Interviewer: The target is Group-specific protein, or possibly one domain of it: MSYGYGHPPKKCFEHHNETLSTGVLRRHSATLFLTVEAMNVDPDDTRRVTVEMFDWSSGSPVLLPLIDPSTQTLPPNRYVTFRSAALPPALFAYEVRIIRPKDRDVVTNVFGLSAIVFNPQEGNNVLQHDLAKLDFK

The starting design is a 66-residue minibinder: HDPARPLSRRDRRRMRRLARGFFRAFRRGDAAGMLHYDALIYRIAQEYRHSMRGYRQADRLFLEAQ

In silico complex, binder last:
Amino acid sequence: MSYGYGHPPKKCFEHHNETLSTGVLRRHSATLFLTVEAMNVDPDDTRRVTVEMFDWSSGSPVLLPLIDPSTQTLPPNRYVTFRSAALPPALFAYEVRIIRPKDRDVVTNVFGLSAIVFNPQEGNNVLQHDLAKLDFK
Amino acid sequence: HDPARPLSRRDRRRMRRLARGFFRAFRRGDAAGMLHYDALIYRIAQEYRHSMRGYRQADRLFLEAQ
Repeated sequence: MSYGYGHPPKKCFEHHNETLSTGVLRRHSATLFLTVEAMNVDPDDTRRVTVEMFDWSSGSPVLLPLIDPSTQTLPPNRYVTFRSAALPPALFAYEVRIIRPKDRDVVTNVFGLSAIVFNPQEGNNVLQHDLAKLDFK
Repeated sequence: HDPARPLSRRDRRRMRRLARGFFRAFRRGDAAGMLHYDALIYRIAQEYRHSMRGYRQADRLFLEAQ
């Protein structure tokens, strides 16, 4: 009678977020748009990803609010696209930051595009493997 | 299997007009104009996201206006 019926709490997996960065990229002259393709291969659970852009043309970072929505939920076994509005003509040095759960089920790739949907530009593409981890204190 | 739905004649005309506006704004350094035309262009292209032919056609018309 004193035994509770088998209700071990489902393990609450604490998803420690990490911030990944492209570093400062020189804008390819043909790059007009920035995209991040974010996939989630977990069969059951959602994930949440935030993407931010920064203008470094002055030598210091200024938030570029070109991606709306900047936070999206990744459904199980799906990908979503973060697409920027058109890049300002004077932008020549920029950074993309991706805030995401620290786990292997989420993969994010960054592409600079010269067309509205396609045409990735050399030097403005950063695949997941090449993203740097930022350690903020 | 991917259906080959091209842009309608109306959408091709609209895409060409909007793309010319976008690149005019680009040459003038008019950031607000570029945002305006991009939003309209992208909305049209997204109506064709399930047809690779129409999707590629939208990009081609955009680039032709450059």

Where do the two meet?

Designer: The binder's three helices cover target strand residues L32, F33 and R83, plus the target loops around A86 and from A115 to F118. The site is mostly hydrophobic, with a positive charge at R83. Every structure and change in binding here is computed, not measured.

Interviewer: The starting design is our first baseline. Should the binder substitution F62->M go into affinity maturation?

Designer: No, it is predicted to undermine binding severely. F62, on helix 3, lies against target L32, F33, A115 and I116, linking a strand to a loop. With methionine, the binder cannot be placed reliably. A slim, flexible chain probably cannot fill in for the broad ring.

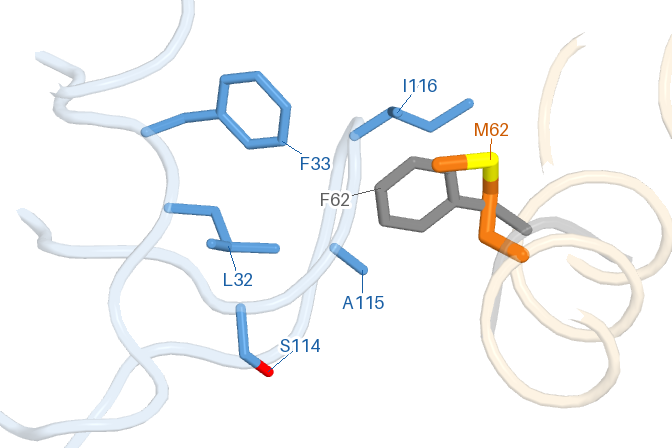
F62->M overlaid on the baseline pose, with the old side chain gray, the new one orange, and target L32, F33, A115 and I116 blue. Throughout, dashed lines are the polar contacts of just the one model drawn; some don't hold up in repeat predictions, and the text doesn't count them.

Interviewer: Would a Y55->I variant be expected to lose grip on the target?

Designer: Yes, its predicted grip loosens. On helix 3, isoleucine meets target V117 and F118 just as tyrosine does, and binder M15, Y42 and D59 even gain packing against target I116. The contacts don't explain the decline.

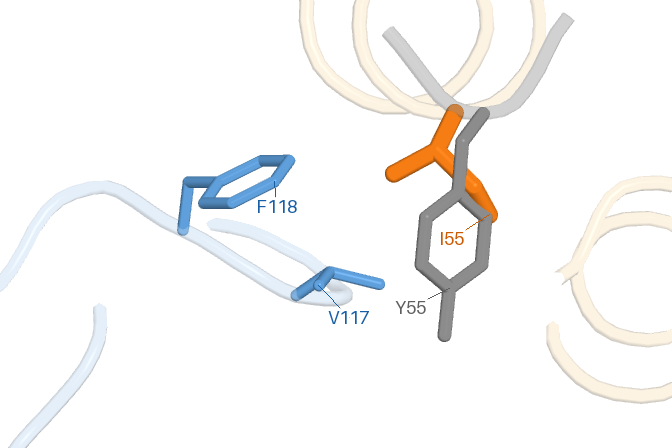
Y55->I beside target V117 and F118.

Interviewer: Will the modelled hold on the target be less tight after F26->L/Y55->F?

Designer: No, it is predicted to be about equally tight. On helix 1, F26 rests on target L32, which leucine only grazes. F55 retains the contacts with target V117 and F118. The tyrosine hydroxyl looks dispensable, though the two substitutions could offset each other. Neither is kept.

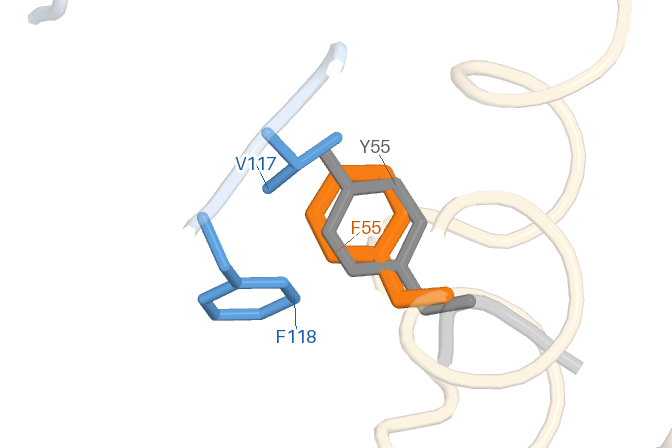
Y55->F with target V117 and F118.

Interviewer: Is D38->L an improvement or a regression over the baseline?

Designer: A large regression in predicted binding. D38, on helix 2, sits against target F33 and forms a salt bridge with target R83. Leucine is similar in size but uncharged, and no convincing complex emerges, which suggests that the charge pairing matters.

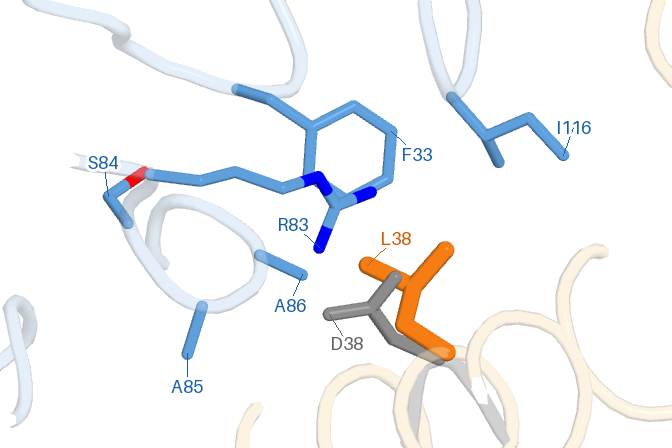
D38->L superimposed on the baseline pose, near target F33 and R83.

Interviewer: Does L35->Q belong in affinity maturation?

Designer: Yes, it is predicted to boost binding, and it joins the baseline. On helix 2, L35 only brushes target A85 and A86, and glutamine is similarly light on target L66 and A85. Those contacts explain little. Perhaps a polar amide suits this partly exposed rim better than a greasy side chain.

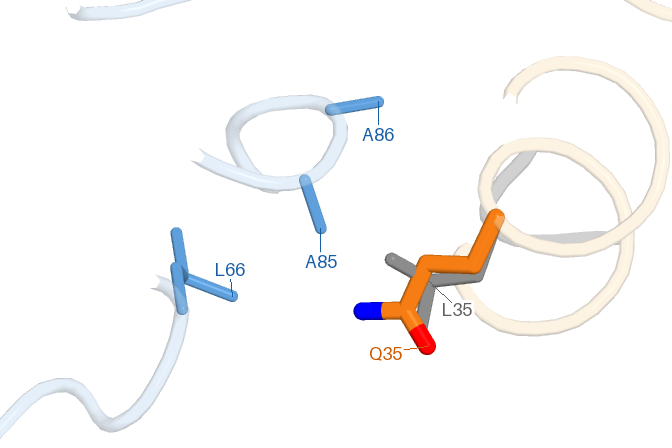
L35->Q near target L66, A85 and A86.

Interviewer: If Y42->Q were made on that new baseline, would the modelled grip slip?

Designer: Yes, the computed grip loosens sharply. Tyrosine and glutamine both reach from helix 2 to target R83, so the contact itself survives. My inference is that an aromatic face supports arginine's flat, charged group in a way that a small amide cannot.

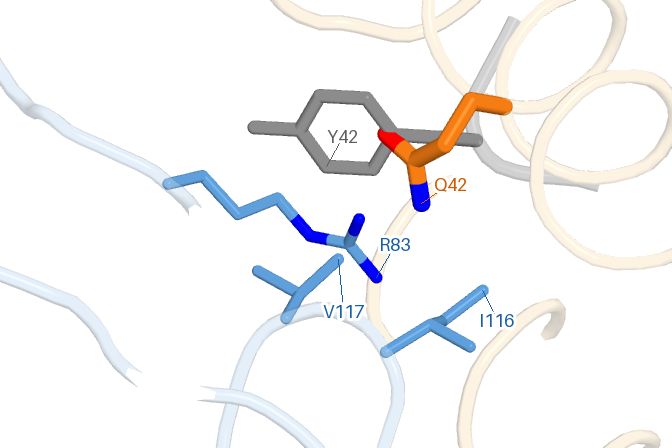
Y42->Q with target R83, I116 and V117.

Interviewer: Is the target predicted to be bound less tightly after D38->A?

Designer: Yes, far less tightly in the model. Alanine still touches target F33, but the salt bridge to target R83 disappears. Elsewhere, binder Y42 picks up target F33, while binder Y55 loses target F118. As with leucine, the missing charge is the likeliest cause.

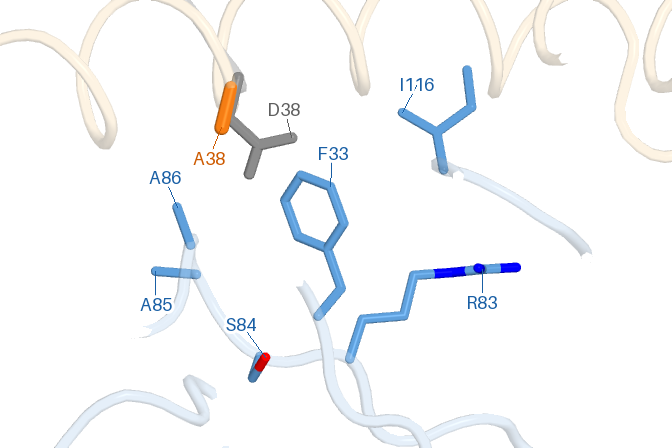
D38->A among target F33, R83, A86 and I116.

Interviewer: How does A58->I compare with the baseline, better or worse?

Designer: Much worse for predicted binding. A58, on helix 3, just skims target I116, and with isoleucine there is no dependable binding arrangement. The gap beside that loop may be too small for this much side chain.

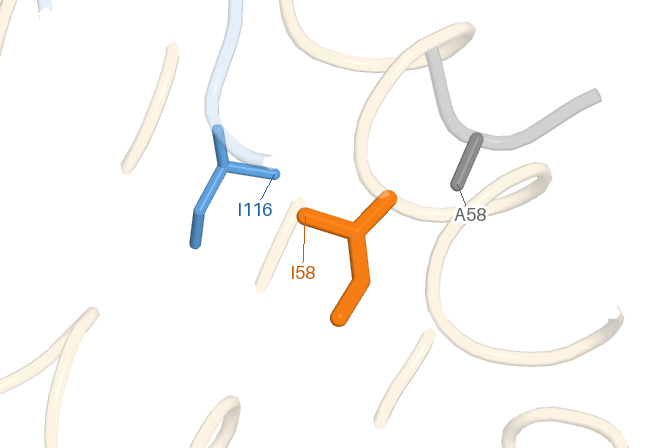
A58->I next to target I116.

Interviewer: Should D59->L be taken into maturation?

Designer: No, it is expected to damage binding badly. D59, on helix 3, lies against target A115, V117 and F118 and hydrogen-bonds to the backbone of target I116, V117 and F118. Leucine's side chain cannot make those bonds, which may be why the binder's position becomes uncertain. Even a hydrophobic loop has backbone groups that need polar partners.

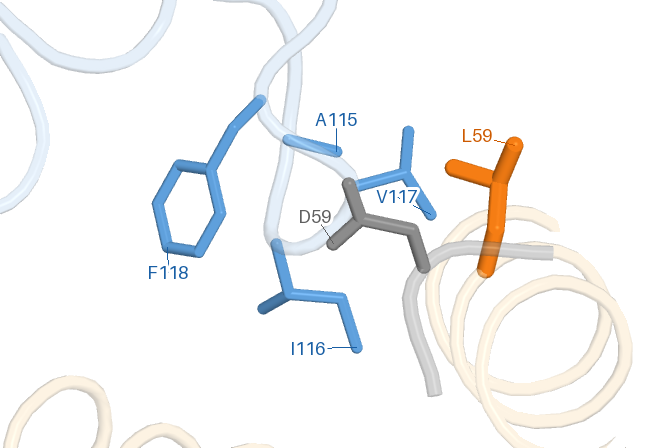
D59->L at target A115, I116, V117 and F118.

Interviewer: Would G29->Y cost the binder any of its predicted grip?

Designer: Yes, the modelled loss is large. G29 sits in a binder loop, in glancing contact with target P89, and the tyrosine variant has no trustworthy placement. The ring may crowd the proline, or the turn may need backbone angles that favor glycine.

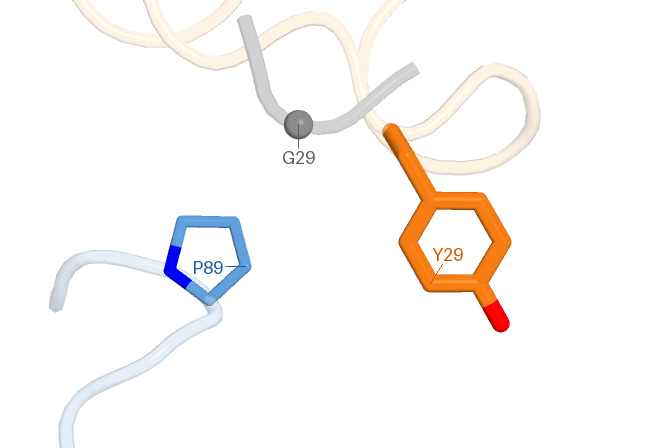
G29->Y beside target P89.

Interviewer: After Y55->M, do you expect the target to be held less tightly?

Designer: No, about equally tightly by prediction, so the baseline stands. Methionine takes over tyrosine's contacts with target V117 and F118, and binder M15, Y42 and D59 gain packing on target I116. An aromatic ring seems unnecessary here.

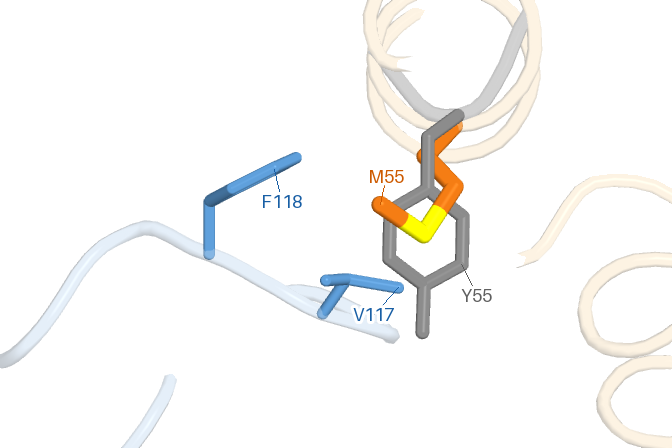
Y55->M against target V117 and F118.

Interviewer: This round pairs D38->F/F62->E. Improvement or regression?

Designer: A steep regression in computed binding, with no credible docked arrangement. Phenylalanine removes the charge that pairs with target R83, while glutamate brings a charge to the hydrophobic patch of target L32, F33, A115 and I116. Either could be enough, and this round cannot separate them.

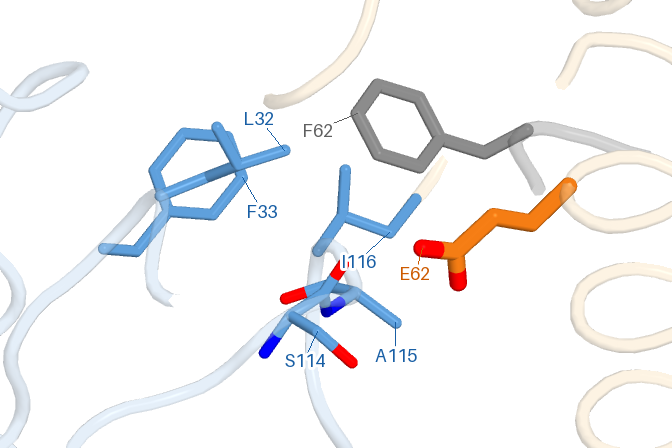
F62->E laid onto the baseline pose, facing target L32, F33, A115 and I116.

Interviewer: Is Y55->V worth including in maturation?

Designer: It is optional, since predicted binding seems unaffected, and it isn't carried forward. Valine preserves the contacts with target V117 and F118, and binder M15, Y42 and D59 again settle against target I116. Even a small hydrophobic residue appears adequate.

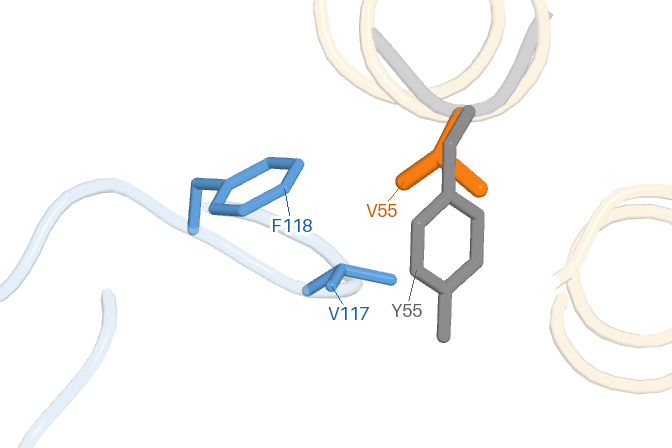
Y55->V alongside target V117 and F118.

Interviewer: And would Y55->L loosen the modelled grip?

Designer: No, the predicted grip tightens, and L55 joins Q35 in the baseline. Like tyrosine, leucine meets target V117 and F118. Binder M15, Y42 and D59 gain packing against target I116, but they also do so with isoleucine, methionine and valine, so that cannot explain the advantage. Leucine's particular shape may simply fit better.

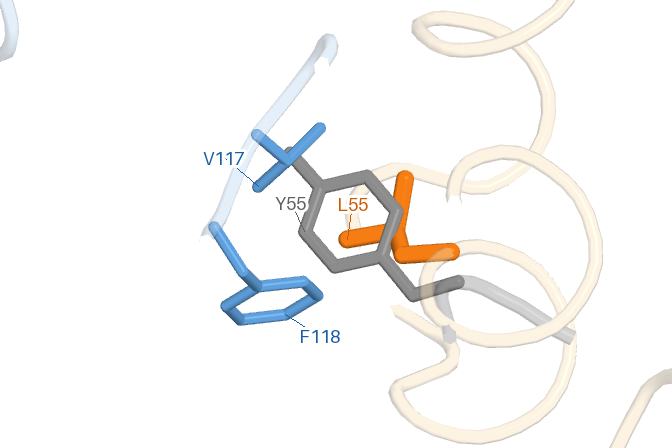
Y55->L with target V117 and F118.

Interviewer: Will computed binding be any weaker after I41->M?

Designer: No, it is predicted to stay about level, and I41 remains. Both side chains extend from helix 2 to target I116, so this contact seems to accept either a branched or an unbranched hydrophobic residue.

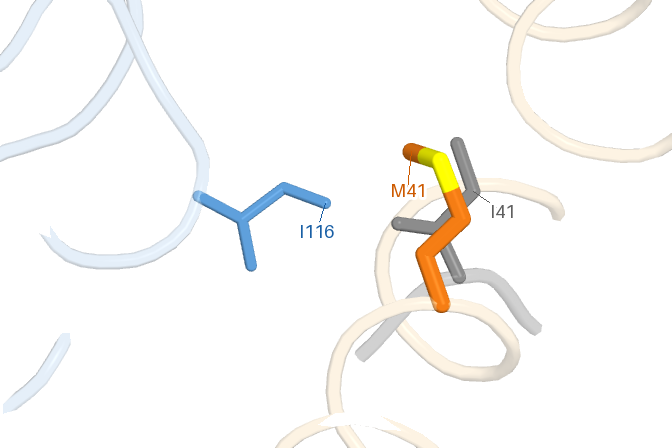
I41->M beside target I116.

Interviewer: Is F23->W/A58->V a step up or down from the baseline?

Designer: A step up in predicted binding, and both are kept. On helix 1, tryptophan offers target L32 a larger ring than phenylalanine does. Valine sits against target I116, which alanine hardly reaches, perhaps filling a gap too tight for isoleucine. Binder Q35 also closes on target A85, while packing is lost between binder M15 and target I116 and between binder D59 and target F118. Neither substitution can be credited alone.

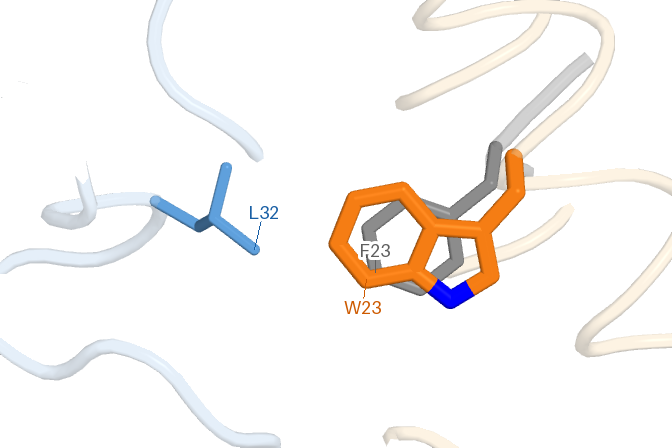
F23->W next to target L32.

Interviewer: On this baseline, should D38->L go into maturation?

Designer: No, it is again predicted to undermine binding severely. Aspartate still contacts target F33 and pairs with target R83, and leucine again leaves the complex poorly defined. The gains elsewhere apparently cannot replace that salt bridge.

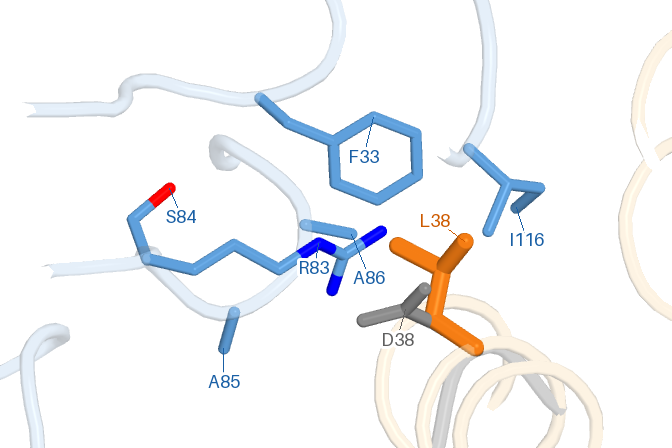
D38->L overlaid on the baseline pose, with target F33, R83, A86 and I116.

Interviewer: Would an M52->P variant be expected to lose grip?

Designer: No, its computed grip stays about the same, and M52 is retained. Methionine, on helix 3, leans on target F118, whereas proline makes no lasting contact with the target. That contact therefore seems to contribute little.

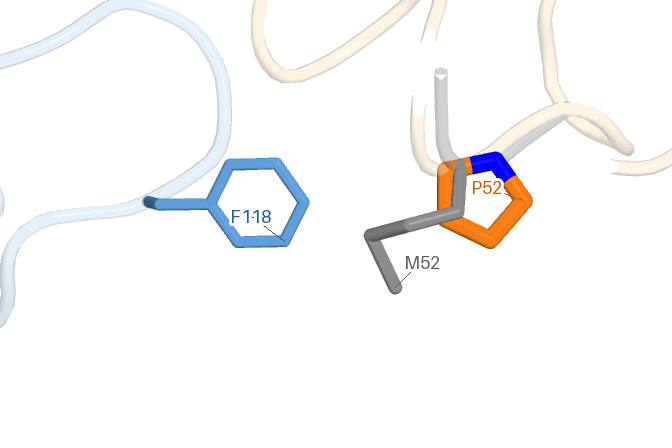
M52->P near target F118.

Interviewer: Which design comes out best overall?

Designer: The one carrying F23->W/L35->Q/Y55->L/A58->V. Its predicted binding is far better than the starting design's, and its interface is modelled with confidence. Its sequence is: HDPARPLSRRDRRRMRRLARGFWRAFRRGDAAGMQHYDALIYRIAQEYRHSMRGLRQVDRLFLEAQ

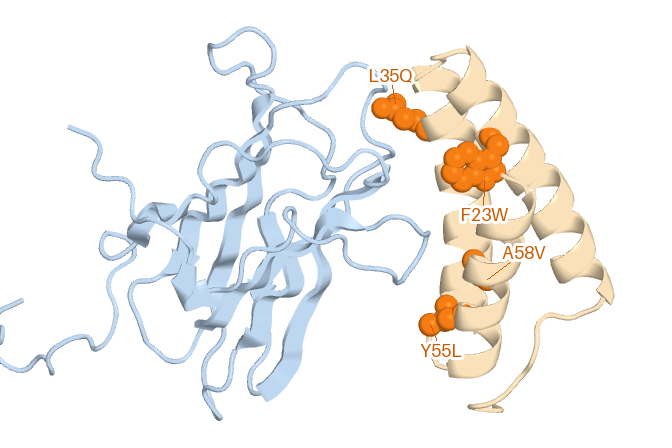
The whole final complex, with the target pale blue, the binder pale orange, and side chains that differ from the start as orange spheres.

Interviewer: So what does this target want from a binder?

Designer: The predictions favor a hydrophobic face with precisely placed polar anchors. Binder D38 pairs with target R83, aromatic Y42 lies against that same arginine, and binder D59 hydrogen-bonds to the target backbone from I116 to F118. Binder F62 spans target L32, A115 and I116, while the rings at binder positions 22, 23 and 26 gather around target L32.

Around that core, they favor leucine at binder position 55, polar glutamine at 35, and tryptophan at 23 together with valine at 58. Positions 41 and 52 look more forgiving. They argue against trading either aspartate for a nonpolar residue, giving up the ring at 42 or 62, or introducing as much bulk as isoleucine at 58 or tyrosine at 29.